A tryptophan on one of the target's strands marked this site, offering a broad ring for a binder to rest against, while another lay in a loop across the interface. The target was the ferredoxin subunit of a bifunctional 3-phenylpropionate/cinnamic acid dioxygenase from Chthonomonadetes.

Target sequence: MRKRYHEVARVGDVPPGTGIPIALPGDPECVLYCTEAGEHFASTALCPHQNERLDRGRLEGCEVVCRRHHLRFDLRTGDCTNAGGYWLRTLDVKVEGGSILVGVWEDD

The starting design was this 65-residue minibinder: HLRIIPVKYKDIYKYAREILRFLKNGARNGIGYQVYDKNGRPLSFRELSRLMDRVAAEMRRAAAA

Modelled complex:
């Protein structure tokens, strides 16, 4: 098993303070975020509570806020910061040569 | 509902396949892993992913020898 990076956007495609939907091999529903500070993160798209889409929520610092019941997830860790028992799967992101790349773990 | 299995640094290779599947698929069966560094500090998901890049590479090299 190894991590492979896939280009999902160009720098500037994600307005700061927002998230856009992206698709990856094996993960067809993900979100690429850009914070107000210009840092990029990625997660799966569905809130683990009741499957509300997180690209439709708010981005406050490095936390995404689900629009349905306002669960907050730290995009650095996947932790739900305002309730117990919930966790958001995150994916590794890097920026190279104007490309925004997301890492996916794949079998050999 | 998520169950979290703690994994100490010394046990990373013992659980390496399970941790890698967790990174790949998430907690789809309700099981997650919290891995701790050599100082007992919990790793973030991103830190774990980067550590497991090195572990997986070492496992591939060992299998080729």
């Amino acid at each position: 098993m190894r991590k492979r990076y896939h280009e999902v956007a160009r720098v500037g495609d994600v307005p700061p303070g927002t998230g856009i939907p992206i698709a990856l091999p094996g993960d067809p529903e993900c979100v690429l975020y850009c914070t107000e500070a210009g840092e990029h993160f990625a997660s799966t798209a569905l809130c683990p509570h009741q499957n509300e889409r997180l690209d439709r929520g708010r981005l406050e610092g490095c936390e995404v806020v689900c629009r349905r019941h306002h669960l907050r997830f730290d995009l650095r860790t996947g932790d739900c910061t305002n309730a117990g028992g919930y966790w958001l799967r995150t994916l590794d992101v890097k920026v190279e040569g104007g490309s925004i790349l997301v890492g996916v773990w794949e079998d050999d | 509902h998520l169950r979290i299995i703690p994994v100490k640094y010394k046990d990373i290779y013992k659980y390496a396949r399970e941790i890698l599947r967790f990174l790949k698929n998430g907690a789809r069966n309700g099981i997650g892993y919290q891995v701790y560094d050599k100082n007992g500090r919990p790793l973030s998901f991103r830190e774990l992913s980067r550590l497991m890049d090195r572990v997986a590479a070492e496992m591939r090299r060992a299998a080729a020898a």

All structures and outcomes here were computed rather than measured, and only experiments could confirm these predictions. At the start, both binder helices touched the target's strand tryptophan, Trp105, and the second helix also met its charged Lys3 and Asp92. The binder's Leu2, Phe22 and Phe45 lay against the loop tryptophan, Trp87.

The first candidate swapped Ser49 to Asp, and the calculation strongly favored it. In the binder's second helix, serine had hydrogen-bonded to target Lys3 and Trp105. Aspartate kept the bond to the tryptophan and formed a salt bridge with the lysine, which probably outweighed the nearby negative charge of target Asp92. This became the best design so far.

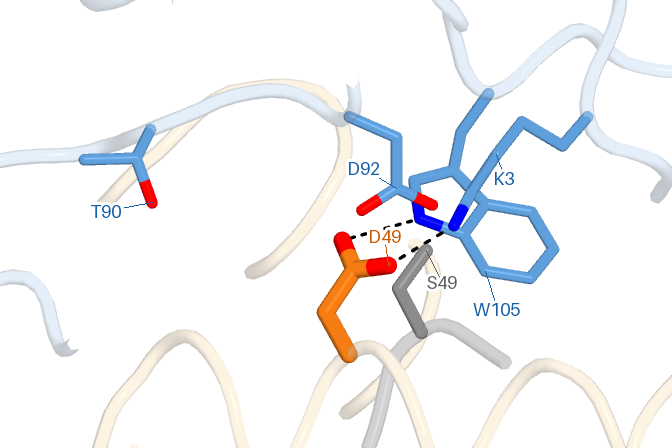
Ser49 to Asp beside target Lys3, Asp92 and Trp105, with the old side chain gray, the new one orange and target residues blue. Here and below, any dashes link polar atoms that lie close in one sampled model; the text goes by what most predictions agree on, which may be fewer bonds.

Phe45 to His, on the same helix, was heavily disfavored. Phenylalanine had rested against target Trp87, Arg89 and Thr90. Histidine hydrogen-bonded to Thr90 but lost the Arg89 contact and a backbone bond to target Thr77. A polar ring may have been a poor cover for this patch.

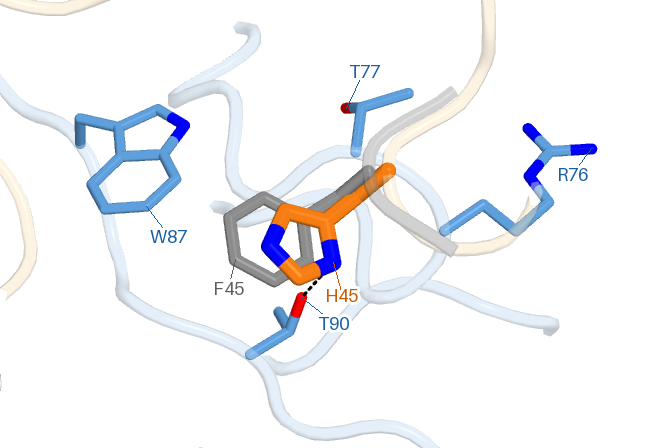
Phe45 to His, with target Arg76, Thr77, Trp87 and Thr90.

Swapping Leu20 to Gln was also disfavored by a wide margin. This first-helix leucine had touched both Met1 and Trp105 of the target, whereas glutamine reached only Met1. The ring apparently needed a hydrophobic neighbor here.

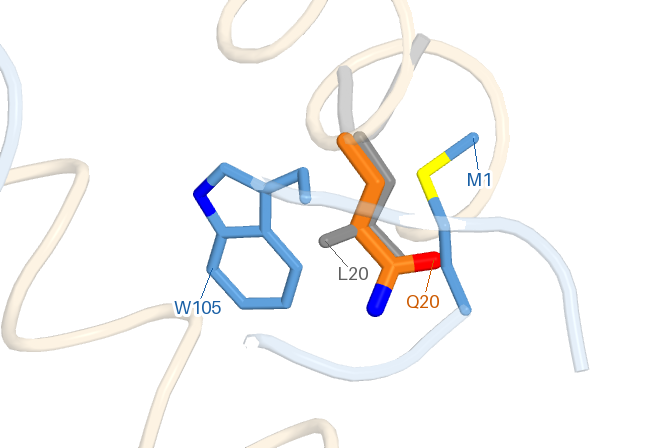
Leu20 to Gln, with target Met1 and Trp105.

The next candidate combined Arg21 to Phe, Arg46 to Gln and Asp49 to Gln, and the calculation strongly disfavored it. No reliable binding arrangement emerged. Arg21, in the first helix, had only grazed the target, but Arg46 and Asp49, in the second, had formed salt bridges with target Asp92 and Lys3. Removing those charges was a plausible cause, though the swaps could not be separated.

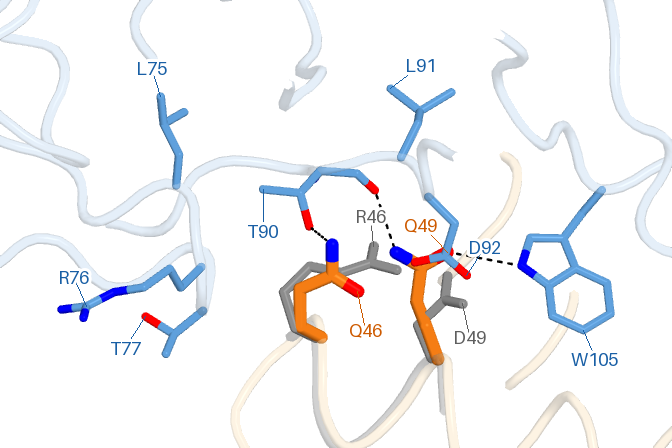
Arg46 to Gln and Asp49 to Gln, with target Thr77, Thr90, Asp92 and Trp105.

With Phe45 to Met, the calculation had no real preference. Methionine kept the contact with target Trp87 and traded Arg89 and Thr90 for Arg76 and Thr77, its backbone now bonding to Arg76. A flexible hydrophobic chain seemed able to stand in for the ring, but the best design so far kept phenylalanine.

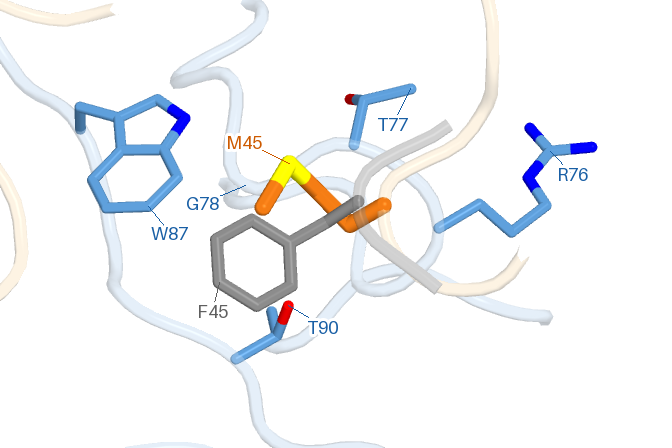
Phe45 to Met, with target Arg76, Thr77, Trp87 and Thr90.

Arg46 to Gln, on its own, was sharply disfavored. Besides its salt bridge to target Asp92, arginine had hydrogen-bonded to Thr77 and Thr90. The shorter, neutral glutamine merely brushed Asp92. This swap alone could therefore have accounted for the earlier triple's poor showing.

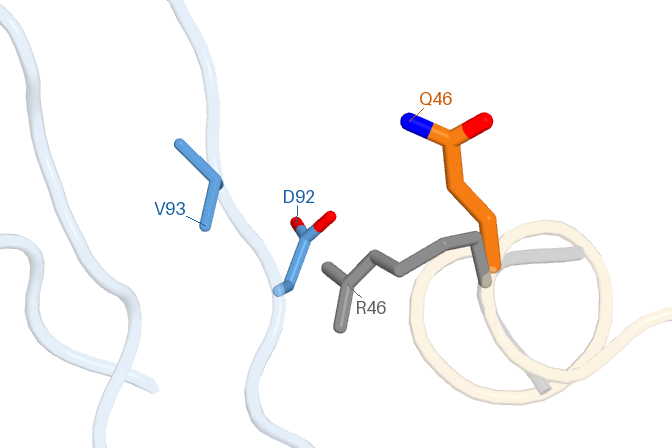
Arg46 to Gln, with target Asp92 and Val93.

Ala27 to Ser, Ala56 to Val and Arg60 to Gly were together strongly disfavored. Loop position 27 still only skimmed target Trp87, and position 56, in the second helix, still touched Trp105. Further along, glycine gave up the arginine's contact with target Arg2 and its hydrogen bond to the Met1 backbone. Glycine also tends to loosen helices, making it a suspect, though an unproven one.

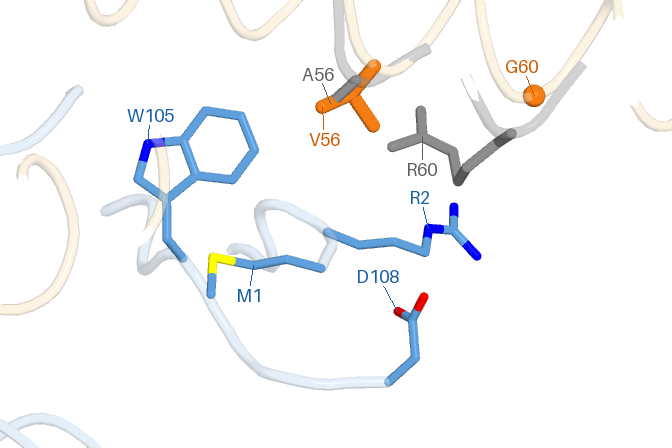
Ala56 to Val and Arg60 to Gly, with target Met1, Arg2 and Trp105.

The calculation heavily disfavored Lys24 to Tyr. This first-helix lysine had lain along target Met1 and Trp105, with a backbone hydrogen bond to Arg89. With tyrosine, the complex could not be modelled dependably. Perhaps a rigid ring did not fit where a slender chain had.

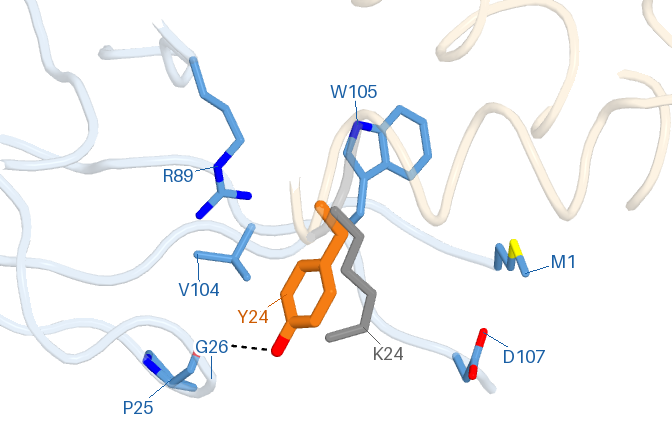
Lys24 to Tyr, with target Met1, Arg89, Trp105 and Asp107.

A candidate carrying Gln34 to Lys, Phe45 to Met and Asp53 to Glu was favored. On the binder's second strand, glutamine had made no lasting target contact, while lysine formed a salt bridge with target Asp79. In the second helix, Glu53 kept the bridge to target Lys3 and no longer sat close to the like-charged Asp92. Methionine again met target Arg76, Thr77 and Trp87. Since it had been neutral alone, the gain probably involved one or both of the other swaps. All three entered the best design so far.

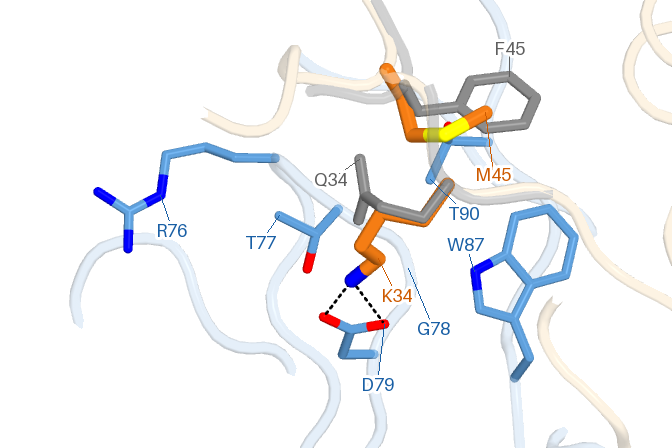
Phe45 to Met and Gln34 to Lys, with target Arg76, Thr77, Asp79 and Trp87.

Leu2 to Tyr, Ala27 to Phe and Glu53 to Tyr, made together, were greatly disfavored. Tyr2, in the binder's opening loop, exchanged packing against target Trp87 for a bond to its backbone and a contact with Pro48. Phe27 gained contact with target Trp87 and Arg89. Tyr53 still touched target Lys3 and Trp105 but could not form a salt bridge. The added rings apparently failed to make up for what was lost.

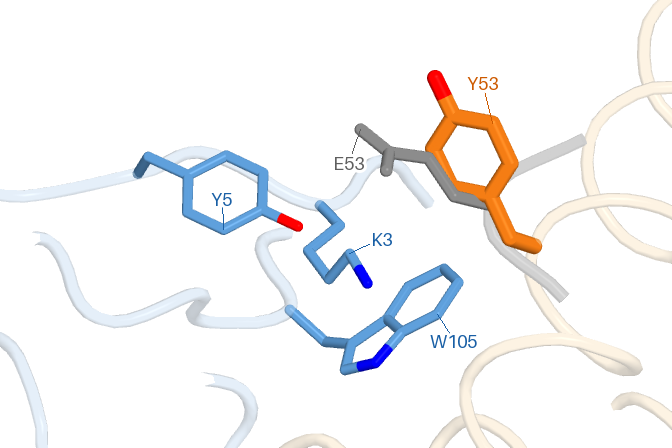
Glu53 to Tyr, with target Lys3, Tyr5 and Trp105.

Gly26 to Gln was strongly disfavored as well. This loop glycine had only fleetingly met target Trp87 and Arg89, and glutamine made no stable contact, so direct contacts explained little. Binder Lys24 did lose its backbone bond to Arg89, suggesting that the loop relied on a shape glycine adopts easily.

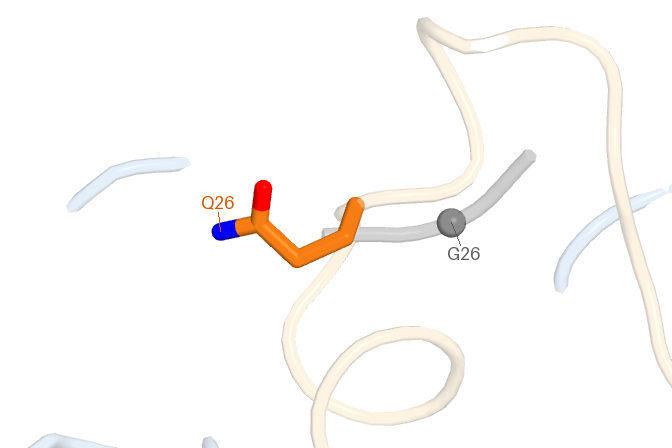
Gly26 to Gln, with no target residue near enough to be drawn.

The calculation disfavored the combination of Phe22 to Trp, Lys34 to Gln and Met45 to Tyr. Positions 22, in the first helix, and 45 both lost contact with target Trp87, the tyrosine settling against Arg89 and Thr90. Gln34 gave up the bridge to target Asp79. Any of these losses could have contributed.

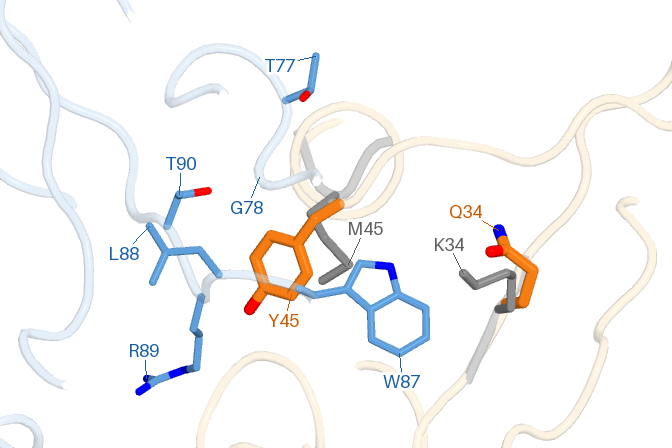
Met45 to Tyr and Lys34 to Gln, with target Thr77, Trp87, Arg89 and Thr90.

Arg46 to Asn was disfavored. By now, the arginine bridged both Glu39 and Asp92 of the target and hydrogen-bonded to the His40 backbone. Asparagine made only glancing contact around Asp92. Like glutamine, it seemed to lack the reach and charge for this acidic patch.

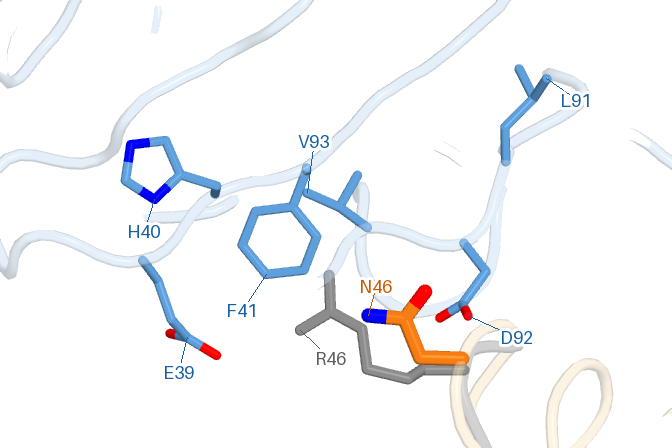
Arg46 to Asn, with target Glu39, His40 and Asp92.

For Gly32 to Val, the calculation came out in favor. On the binder's second strand, glycine had made no consistent target contact, whereas valine nestled against target Trp87, and binder Leu2 also gained contact with Tyr86. Valine suits strands, so it may have steadied the binder while adding hydrophobic surface. It was carried into the best design so far.

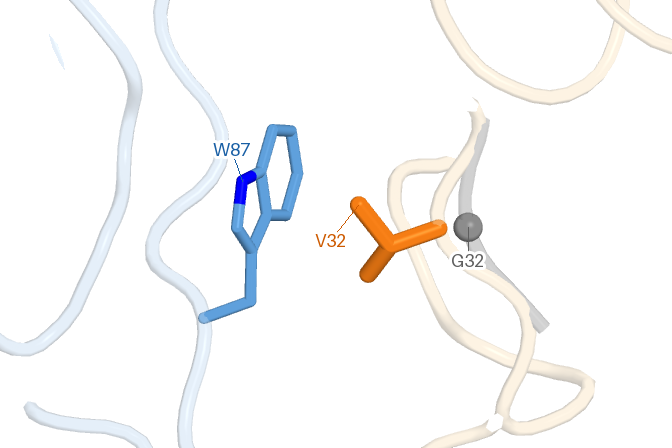
Gly32 to Val, with target Trp87.

Leu2 to Gln was disfavored by a large margin. Leucine had covered target Gly85, Tyr86 and Trp87. Glutamine kept the aromatic contacts and bonded to the Trp87 backbone, but lost Gly85. As with tyrosine, a new hydrogen bond seemed a poor substitute for leucine's nonpolar fit.

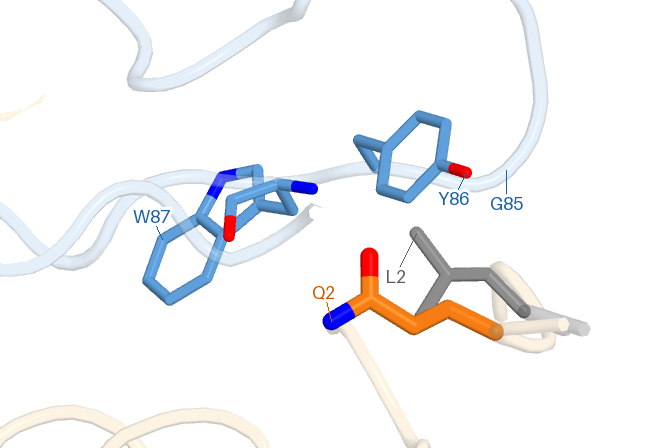
Leu2 to Gln, with target Gly85, Tyr86 and Trp87.

Another candidate joined Leu20 to Ile, Arg46 to Ala and Ala56 to Tyr, and was strongly disfavored. Ile20 and Tyr56 both touched target Met1 and Trp105, but Ala46 lost the bridges to Glu39 and Asp92 and met Thr77 instead. The binder shifted, and its Leu2 left the Trp87 loop. This fitted the earlier losses at position 46, although the other swaps may have shared responsibility.

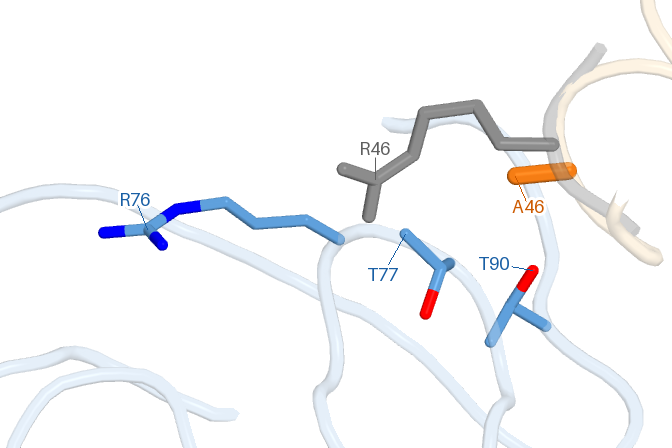
Arg46 to Ala, with target Arg76, Thr77 and Thr90.

Val32 to Gln, Lys34 to Asn and Ala56 to Val were jointly disfavored. Gln32 still touched target Trp87 and hydrogen-bonded to Asp79, while Asn34 lost the salt bridge to that aspartate. Val56, like alanine, touched target Trp105. A neutral hydrogen bond may have been worth less than the charge pair, but no swap was isolated.

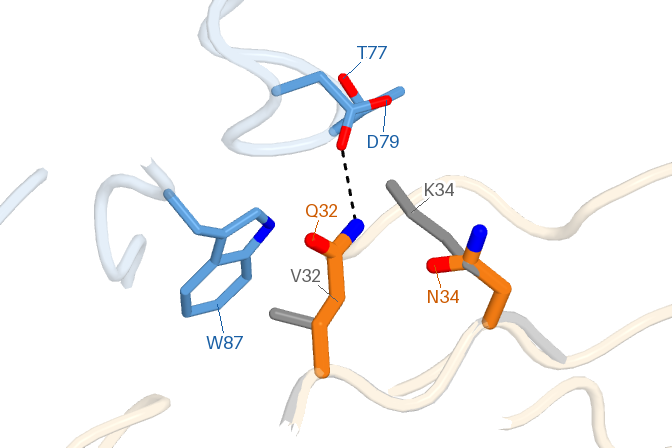
Val32 to Gln and Lys34 to Asn, with target Thr77, Asp79 and Trp87.

The best design overall thus carried Gly32 to Val, Gln34 to Lys, Phe45 to Met, Ser49 to Asp and Asp53 to Glu. The calculation strongly favored it over the start and modelled its interface with confidence.

Final sequence: HLRIIPVKYKDIYKYAREILRFLKNGARNGIVYKVYDKNGRPLSMRELDRLMERVAAEMRRAAAA

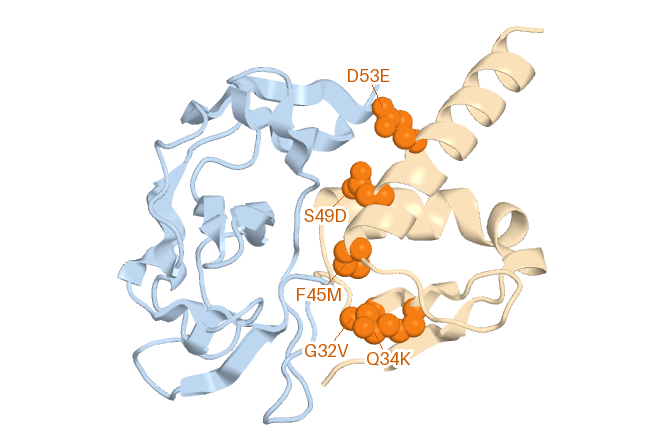
The whole final complex, with the target pale blue, the binder pale orange and side chains that differ from the start as orange spheres.

For this target, the predictions favored nonpolar cover on both tryptophans. The binder's Leu20, Leu23, Met52, Ala56 and the long chain of Lys24 met target Trp105. Its Leu2, Phe22, Val32 and Met45 gathered around Trp87, with phenylalanine serving about equally well at 45.

They also favored matched charges: Arg46 facing target Glu39 and Asp92, and Asp49 facing Lys3. An acid at binder position 53 for Lys3, Lys34 for Asp79 and Arg60 beside the target's amino terminus had support only from combined swaps. The calculation argued against glutamine at binder positions 2 and 20, histidine at 45, tyrosine at 24, a large side chain in place of Gly26, and, most consistently, any shorter, uncharged replacement for Arg46.